The target is a CZB domain-containing protein from Oceanimonas, possibly a single domain of it: MRQVIQRNAAVAFLEAVKLDHAVWKSDIYQRIEQQQFEQPVSTHTECRLGKWYYEGRGARLYSHLSSYRNLEGGHKRVHEQGALALTAFAAGEVEEGLACLQAMEAASLDVTRQLEALGGEAIDAA

The starting binder is a nanobody of 113 residues: DVQLVESGGGLVQPGGSLRLSCAASESISSVNQMAWYRQGPGEQRELVAVILRGGRAYYADSVKGRFTISRDNAKNMVYLLMSNLRPEDTAVYYCNRGDLEPWGQGTQVTVSS

Predicted complex (target, then binder):
Amino acid sequence: MRQVIQRNAAVAFLEAVKLDHAVWKSDIYQRIEQQQFEQPVSTHTECRLGKWYYEGRGARLYSHLSSYRNLEGGHKRVHEQGALALTAFAAGEVEEGLACLQAMEAASLDVTRQLEALGGEAIDAA
Amino acid sequence: DVQLVESGGGLVQPGGSLRLSCAASESISSVNQMAWYRQGPGEQRELVAVILRGGRAYYADSVKGRFTISRDNAKNMVYLLMSNLRPEDTAVYYCNRGDLEPWGQGTQVTVSS
């Protein structure tokens, strides 16, 4: 019973993080659509995944796993490239802005793959 | 997984027009961007056009003013209307969602006199 509850909680958290990322990315595209560049976006340390990674259960439970350690770079790149895309589009640098969006999406895919791998590793280790 | 199938390519003379179609296997109404890329012989794949969910579009400088990207969310279709075609537009054209995989087979456009 406890293992089933722990597995369901881990799966729910990972899906919530994926949704948070999708919402965060959608905000980037919405700002470009509406040409609204004045307000900052959250950094990778300020979101749910960042708090879990640096301040929460992630660091305590999973810091020994390769999938966990591999999350940081990709997660940071998502937030950095999204912010750089907004800066580029605000300056009228369309080609650079589009390249930043491509880099953001590539990093986002990497984060998703690492989160899925972490889910499997965490379940197996439990 | 969403599958994207490109069509509408062909052989056309310089100055001609073609409309490429991209059929999606699932709804694209919530997809943040849809894009067309192309790859010429011996070249790397390059971005041609992007359309955002709300309809704002961007174009590579080489096609600006000649190509128009559009999307029809009701039909799950993305289009690339190409006019005033030049031999350097010869390439395989691909549709994508702005992520890196999977790529479709593409549709060949050949501009030759």
């Amino acid at each position: 019973m406890r293992q089933v509850i722990q597995r369901n909680a881990a799966v729910a958290f990972l899906e919530a993080v994926k949704l948070d990322h999708a919402v965060w990315k959608s905000d980037i595209y919405q700002r470009i659509e509406q040409q609204q560049f004045e307000q900052p976006v959250s950094t990778h340390t300020e979101c749910r995944l960042g708090k879990w990674y640096y301040e929460g259960r992630g660091a305590r439970l999973y810091s020994h796993l390769s999938s966990y350690r591999n999350l940081e770079g990709g997660h940071k790149r998502v937030h950095e490239q999204g912010a750089l895309a907004l800066t580029a589009f605000a300056a009228g640098e369309v080609e650079e802005g589009l390249a930043c969006l491509q880099a953001m999406e590539a990093a986002s895919l990497d984060v998703t793959r690492q989160l899925e791998a972490l889910g499997g590793e965490a379940i197996d280790a439990a | 997984d969403v599958q994207l199938v490109e069509s509408g390519g062909g052989l056309v003379q310089p100055g001609g027009s073609l409309r490429l179609s991209c059929a999606a296997s699932e709804s694209i109404s919530s997809v943040n961007q849809m894009a067309w890329y192309r790859q010429g012989p011996g070249e790397q794949r390059e971005l041609v056009a992007v359309i955002l969910r709300g309809g704002r579009a961007y174009y590579a400088d080489s096609v600006k003013g000649r190509f128009t990207i559009s999307r029809d969310n009701a039909k799950n279709m993305v289009y690339l209307l190409m006019s005033n075609l030049r031999p350097e537009d010869t390439a395989v054209y691909y549709c994508n969602r702005g992520d890196l995989e999977p790529w479709g087979q593409g549709t060949q456009v050949t501009v030759s006199s």

The site is a mostly helical surface of the target. One part carries S26, Y29, I32, E33 and the loop residue Q35. Beside it lies a hydrophobic patch of F89, V94 and L98, and farther along are Q102, E105, L109 and R113. Numbering runs sequentially along each chain, with no antibody scheme.

Every structure and binding outcome here is computed, not measured. Substitutions are always in the binder, and each mutant is compared with its parent, the best design so far.

Problem: Does Y58S make this binder stickier to the target?

Solution: No, it is predicted to be far less sticky. In CDR2, Y58 covers target I32, F89, V94 and L98 and hydrogen bonds to target Q35. The mutant finds no reliable pose, probably because serine is too small and polar to cover that patch.

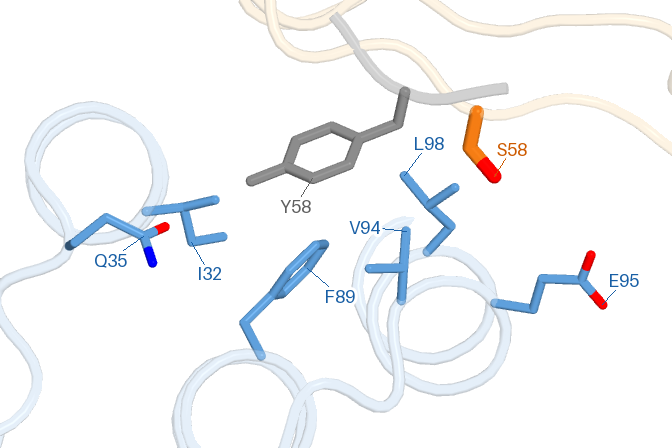
Y58S beside target I32, Q35, F89, V94 and L98, with the old side chain gray, the new one orange and target residues blue. Dashes in these pictures mark polar contacts in a single prediction; the discussion ignores those that don't recur across predictions.

Problem: Does the L52I mutant bind more tightly than the parent?

Solution: No, about as tightly, by prediction. This CDR2 position keeps touching target Y29 and I32 but leaves E33. The binder also loses the backbone hydrogen bonds from G54 and G55 to target E33, and the bond from Y58 to target Q35. The contacts don't explain why this costs so little, though isoleucine does preserve leucine's size and hydrophobicity.

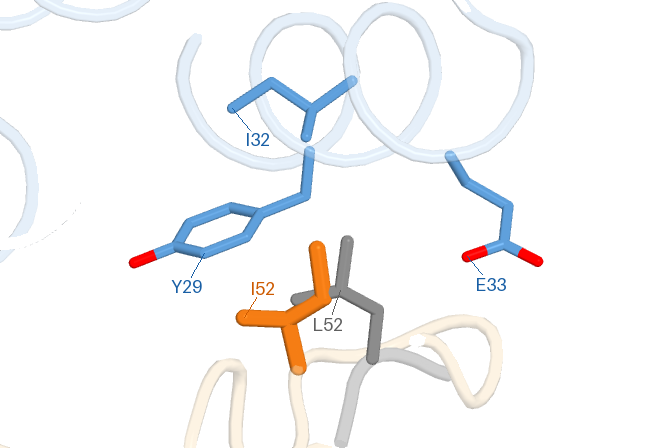
L52I with target Y29, I32 and E33.

Problem: True or false: N32H+L52P+G98N changes binding very little.

Solution: False; predicted binding deteriorates sharply, and no convincing pose emerges. In the parent, CDR1's N32 hydrogen bonds to target S26, L52 rests on target Y29, I32 and E33, and CDR3's G98 grazes target E105. Proline may distort CDR2, but the substitutions can't be judged separately.

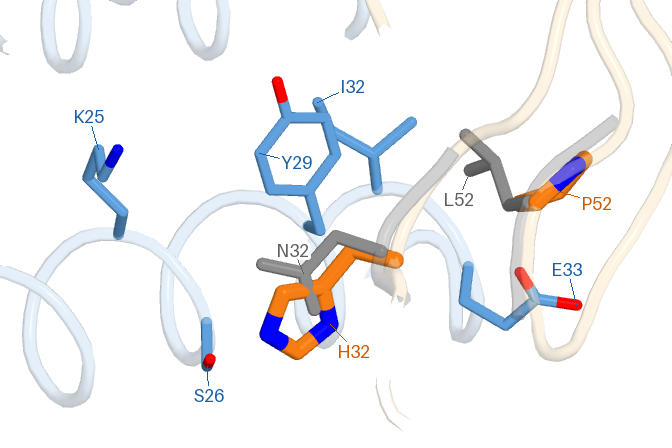
N32H and L52P, overlaid on the parent's pose, near target K25, S26, Y29, I32 and E33.

Problem: What happens to affinity when R53Y is introduced?

Solution: Predicted affinity holds steady. R53 in CDR2 only brushes target S26 and E33, and tyrosine only brushes E33, so the position seems peripheral. Elsewhere, binder N32 moves its hydrogen bond from target S26 to E105, and CDR3 gains contact with target Q102 and E105, with no clear net effect.

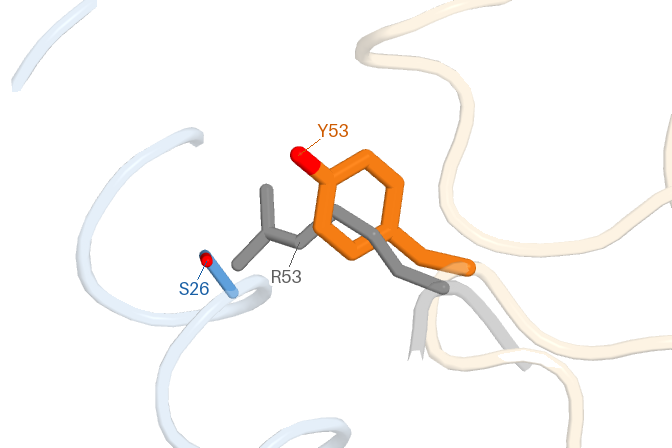
R53Y next to target S26.

Problem: Does Y58M make the binder stickier?

Solution: No, it is modelled as about equally sticky. The pose shifts, and methionine lies against target F89, L98 and L101, giving up I32, V94 and the hydrogen bond to Q35. Binder N32 now bonds to target Q30. A long, flexible hydrophobic chain can apparently stand in for the ring where serine cannot.

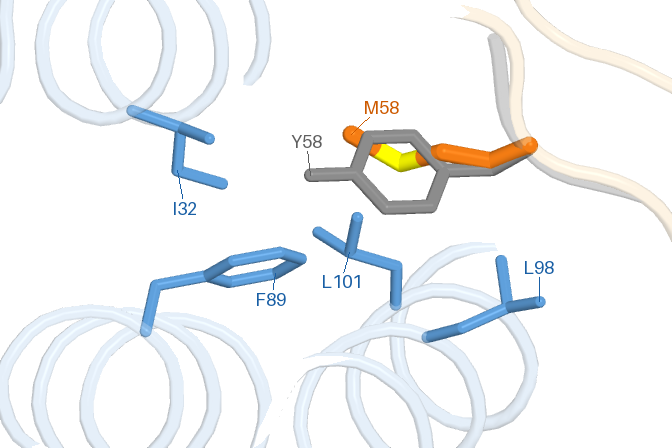
Y58M, with the parent overlaid on the mutant's pose, among target I32, F89, L98 and L101.

Problem: Does the S29F+N32F+A57P mutant bind more tightly than the parent?

Solution: No, the prediction is less tightly, with an uncertain pose. Binder S29 in CDR1 and A57 in CDR2 have no consistent target contact in the parent, while N32 touches target S26 and Y29. Phenylalanine cannot make N32's hydrogen bond to S26, though the extra bulk or the proline could equally be responsible.

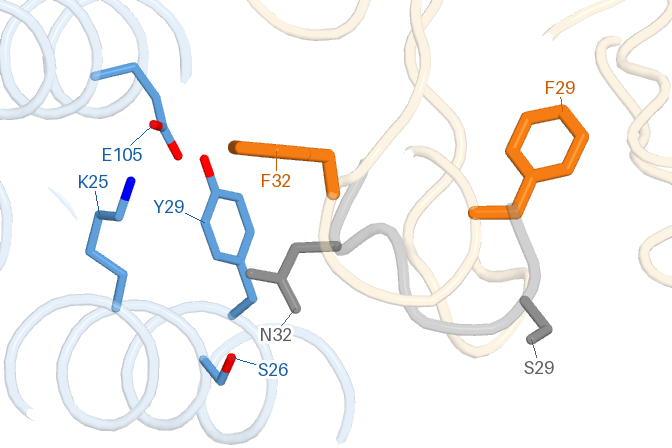
N32F and S29F, overlaid on the parent's pose, near target K25, S26, Y29 and E105.

Problem: True or false: R56S leaves binding much as it is.

Solution: False; computed binding deteriorates. R56 in CDR2 lies along target E33 and Q35, and hydrogen bonds to E33 both through its own backbone and to that residue's backbone. The mutant docks differently, with serine bonding to target E93. Arginine's long side chain probably helps hold the loop in its original place.

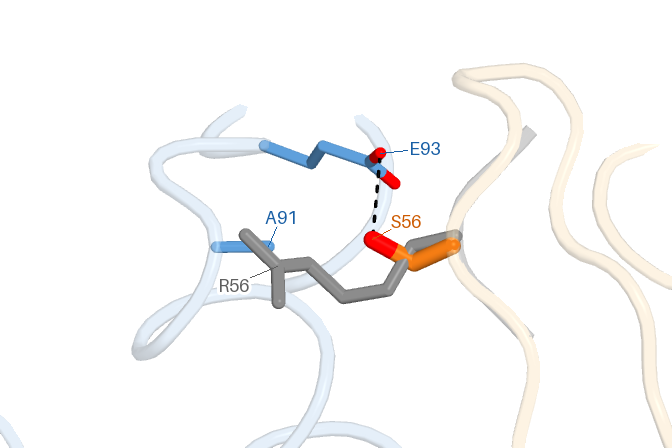
R56S, with the parent overlaid on the mutant's pose, near target A91 and E93.

Problem: What happens to affinity with G54D?

Solution: Predicted affinity falls steeply, and the binder has no dependable placement. In the parent, the backbone of G54 in CDR2 hydrogen bonds to target E33. Aspartate brings a negative charge toward that glutamate, and adding any side chain may strain a turn built around glycine.

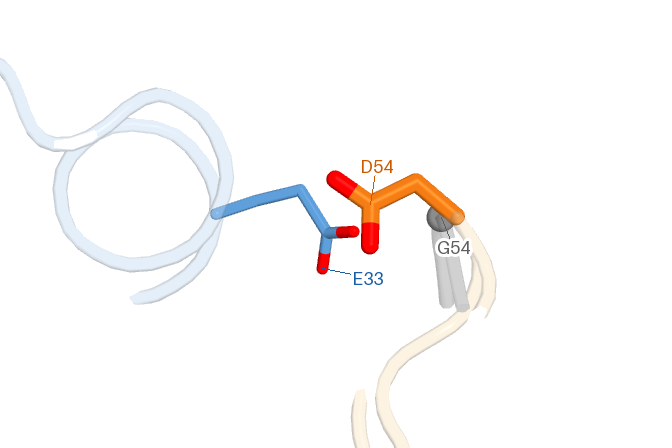
G54D, overlaid on the parent's pose, beside target E33.

Problem: Does G54H+R56H+E101I make the binder stickier?

Solution: No, it is expected to be much less sticky, and its pose is unresolved. Binder G54 and R56 both normally engage target E33, while E101 in CDR3 touches target L109 and forms a salt bridge with R113. Isoleucine cannot keep that bridge, but with both ends of the interface altered, no single cause stands out.

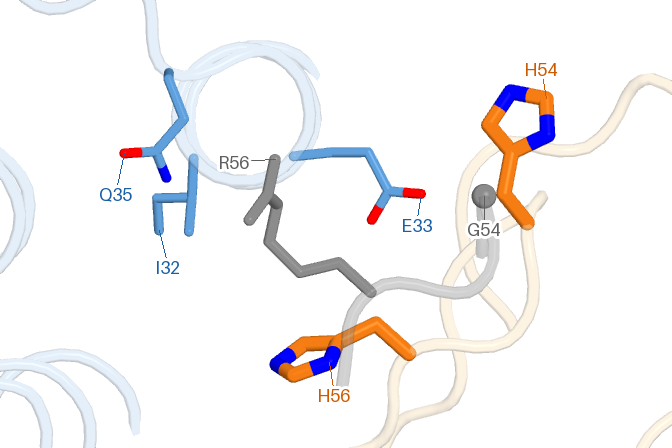
R56H and G54H with target I32, E33 and Q35.

Problem: Does the L52D+G54A+Y58D mutant bind more tightly than the parent?

Solution: No, far less tightly in the prediction, which offers no trustworthy pose. Binder L52 and Y58 cover hydrophobic surface around target I32, where aspartate would be costly to bury. Alanine also replaces the glycine that bonds to target E33. Any of these could contribute.

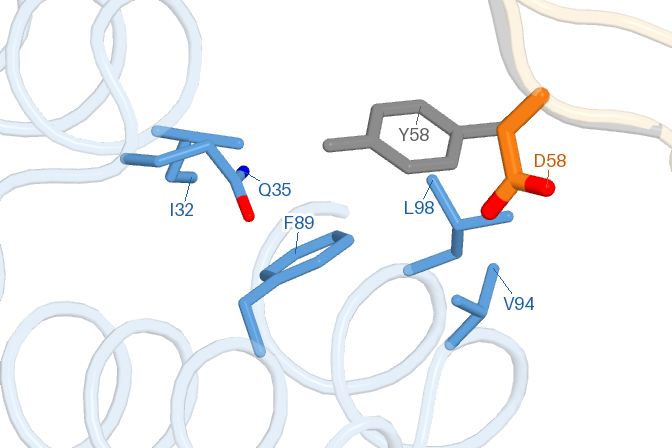
Y58D, overlaid on the parent's pose, facing target I32, Q35, F89, V94 and L98.

Problem: True or false: V31S+Q33M+Y59I has little effect on binding.

Solution: False; predicted binding improves, and this mutant becomes the parent. Binder positions 31 in CDR1 and 59 in CDR2 make no lasting target contact before or after. At CDR1 position 33, methionine keeps glutamine's contact with target Y29 without its hydrogen bond, and sulfur often sits well against an aromatic ring. Binder R53 gains a hydrogen bond to target S26 and L100 meets target E105, while Y58 loses its bond to target Q35. The credit belongs to the set.

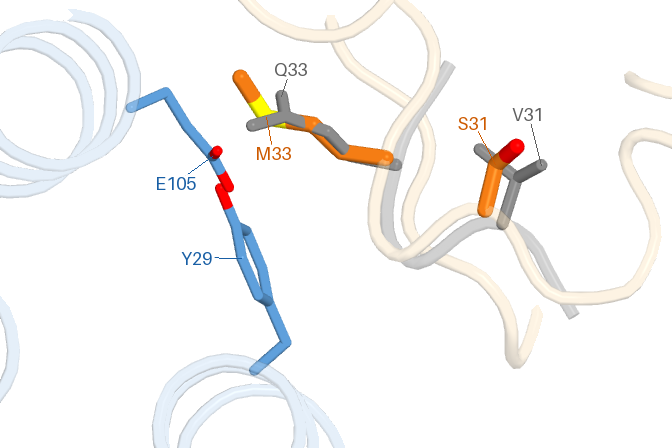
Q33M and V31S near target Y29 and E105.

Problem: What happens to affinity when L52H+G55E+L100F is introduced?

Solution: Modelled affinity drops a long way, with no clear pose. In the parent, binder L52 sits by target Y29, the G55 backbone bonds to target E33, and L100 in CDR3 rests on target E105 and L109. Charge repulsion from the new glutamate or poor fit of either ring could be at work.

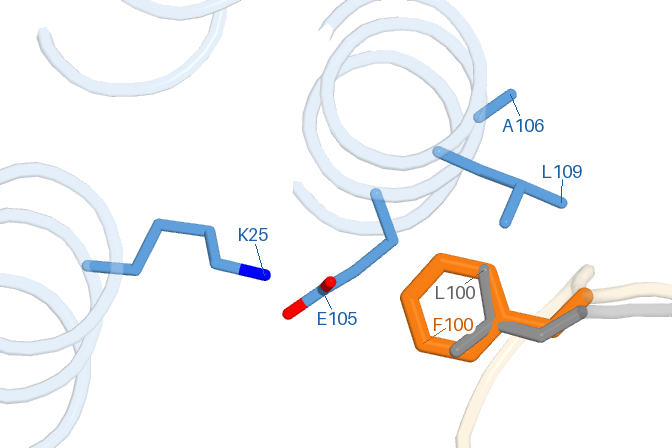
L100F, overlaid on the parent's pose, near target K25, E105, A106 and L109.

Problem: Does L100V make the binder stickier?

Solution: Yes, it is predicted to be stickier, and the substitution is carried forward. Valine keeps the contact with target E105 and trades L109 for A106. Binder framework residue Y37 now reaches target Q102, although L52 leaves target I32. The shorter side chain plausibly lets this side of the nanobody settle closer to the helix.

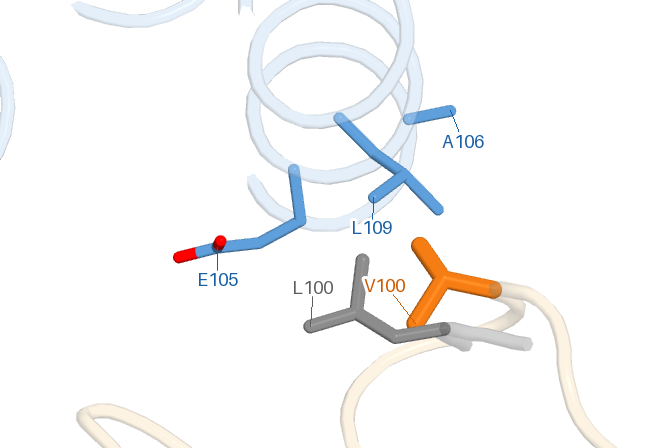
L100V against target E105, A106 and L109.

Problem: Does the M33Y+L52R+R56Y mutant bind more tightly than the parent?

Solution: No, computed binding is far weaker. The parent's residues at these positions meet target Y29, E33 and Q35, but the mutant docks differently. Binder Y33 hydrogen bonds to target L84 and E96, R52 forms a salt bridge with target E93, and Y56 touches target A91. These attractive-looking contacts apparently fail to replace the original fit.

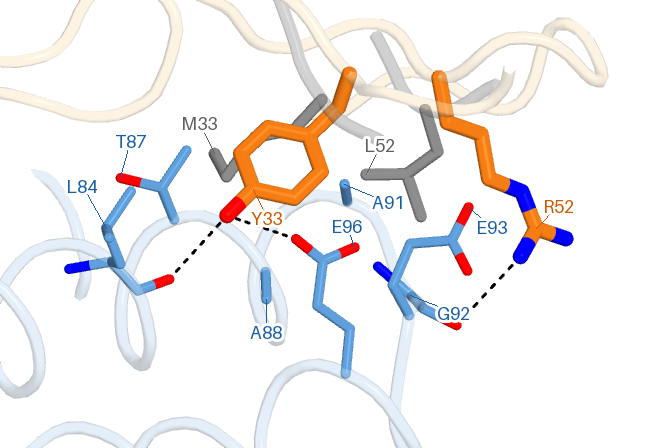
M33Y and L52R, with the parent overlaid on the mutant's pose, near target L84, A88, A91, E93 and E96.

Problem: True or false: Y58L changes binding very little.

Solution: False; binding is predicted to deteriorate. Leucine still touches target F89 and L98 but misses V94. Binder L52 regains target I32, yet Y37 loses target Q102 and V100 loses target E105. Since methionine was tolerated in an earlier parent, this position seems to need reach as well as hydrophobicity.

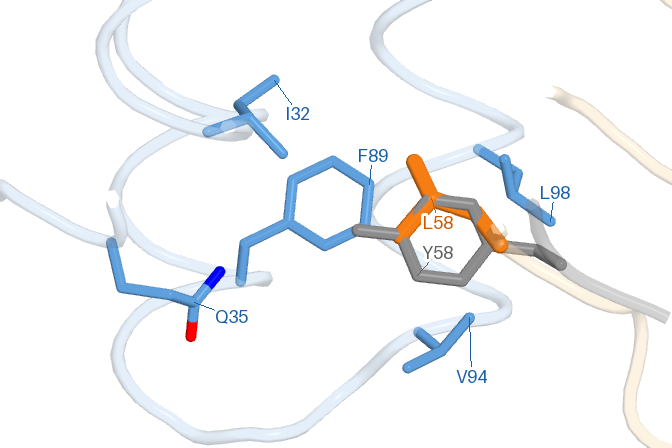
Y58L with target I32, Q35, F89, V94 and L98.

Problem: What happens to affinity with L52D+R56M+Y58I?

Solution: Expected affinity falls sharply, and the binder never settles into a credible pose. Within CDR2, this puts an acid where L52 meets target Y29 and E33, removes the arginine along target E33 and Q35, and shortens the residue covering the target's hydrophobic patch. Their individual costs are unknown.

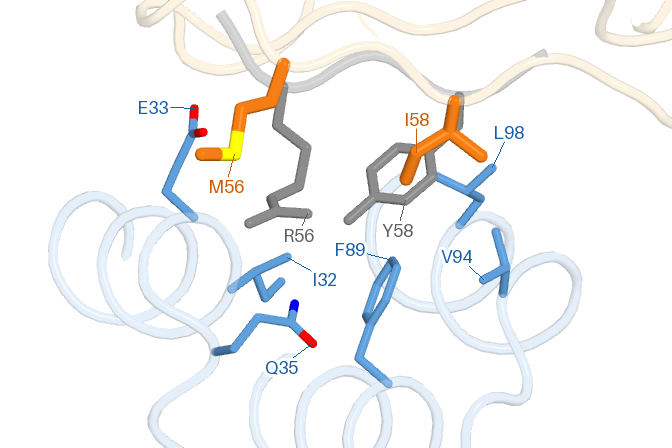
Y58I and R56M, overlaid on the parent's pose, near target I32, E33, Q35, F89, V94 and L98.

Problem: Does E101L make the binder stickier?

Solution: No, less sticky, according to the prediction. In this parent, binder E101 only skims target L109 and R113. Leucine makes no consistent contact, and binder Y37 loses some contact with target Q102. The glutamate may still offer longer-range attraction to R113, but the contacts alone explain little.

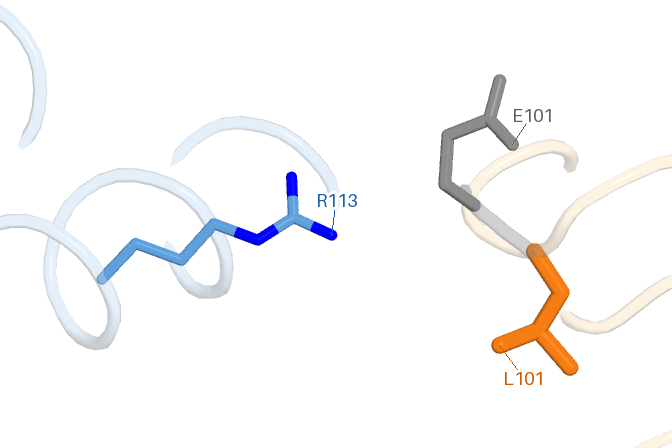
E101L near target R113.

Problem: Does the S30R+G54N+V100I mutant bind more tightly than the parent?

Solution: No, it is modelled as binding much less tightly. Binder position 30 in CDR1 stays clear of the target. N54 touches target E33, but the backbone hydrogen bonds to it from binder positions 54 and 56 disappear. Binder I100 keeps target E105 and loses A106, while N32 gains a bond to E105. Losing the glycine is a plausible cause, though it isn't isolated here.

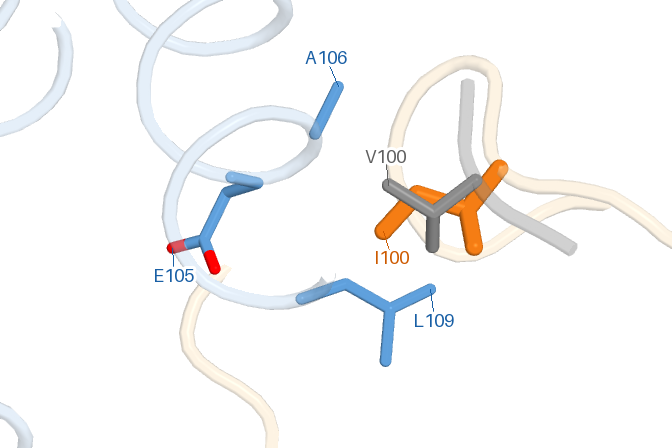
V100I beside target E105, A106 and L109.

Problem: True or false: L52H makes little difference to binding.

Solution: False; predicted binding deteriorates. Leucine rests on target Y29 and E33, whereas the mutant takes another pose, with histidine touching target E93 and hydrogen bonding to E96. A polar ring probably suits the original spot less well than leucine or isoleucine does.

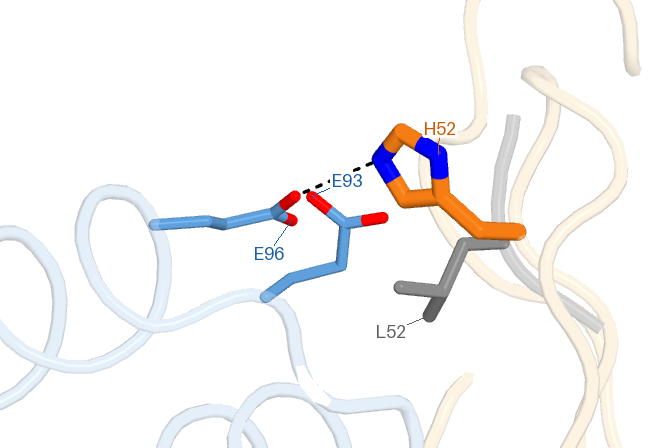
L52H, with the parent overlaid on the mutant's pose, near target E93 and E96.

The best design overall carries V31S+Q33M+Y59I+L100V: DVQLVESGGGLVQPGGSLRLSCAASESISSSNMMAWYRQGPGEQRELVAVILRGGRAYIADSVKGRFTISRDNAKNMVYLLMSNLRPEDTAVYYCNRGDVEPWGQGTQVTVSS

It is predicted to bind far better than the starting nanobody, with moderate confidence in the modelled interface.

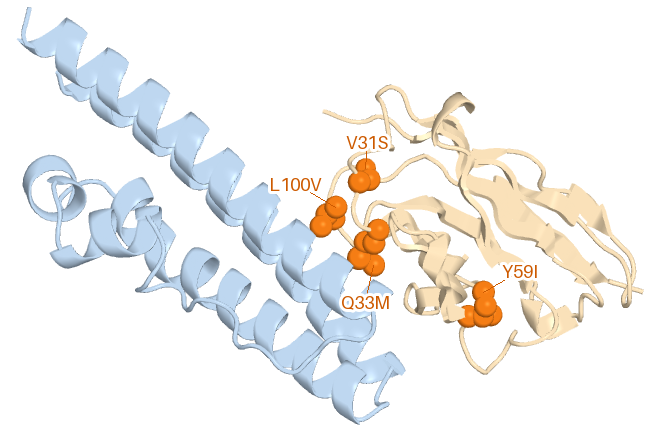
The final complex, with the target pale blue, the binder pale orange and side chains that differ from the start as orange spheres.

The predictions favor a binder anchored by CDR2. Position 58 wants a long hydrophobic side chain, tyrosine or methionine, over target F89 and L98, with binder L47 and V50 also meeting L98. Position 52 wants leucine or isoleucine against target Y29. Around target E33, the predictions favor keeping glycine at 54 and arginine at 56, and G55 contributes a backbone hydrogen bond there too.

On the flanks, binder N32 and M33 cover target Y29, although methionine's benefit is seen only alongside V31S and Y59I. Valine is preferred to leucine at 100, facing target E105 and A106, with binder Y37 and D99 meeting target Q102. Glutamate does better than leucine at 101.

The changes to avoid, on these predictions, are shorter side chains at 58, histidine at 52, serine at 56, and replacement of G54, particularly with an acid next to target E33. New contacts around target E93 come only with different poses and weaker predicted binding.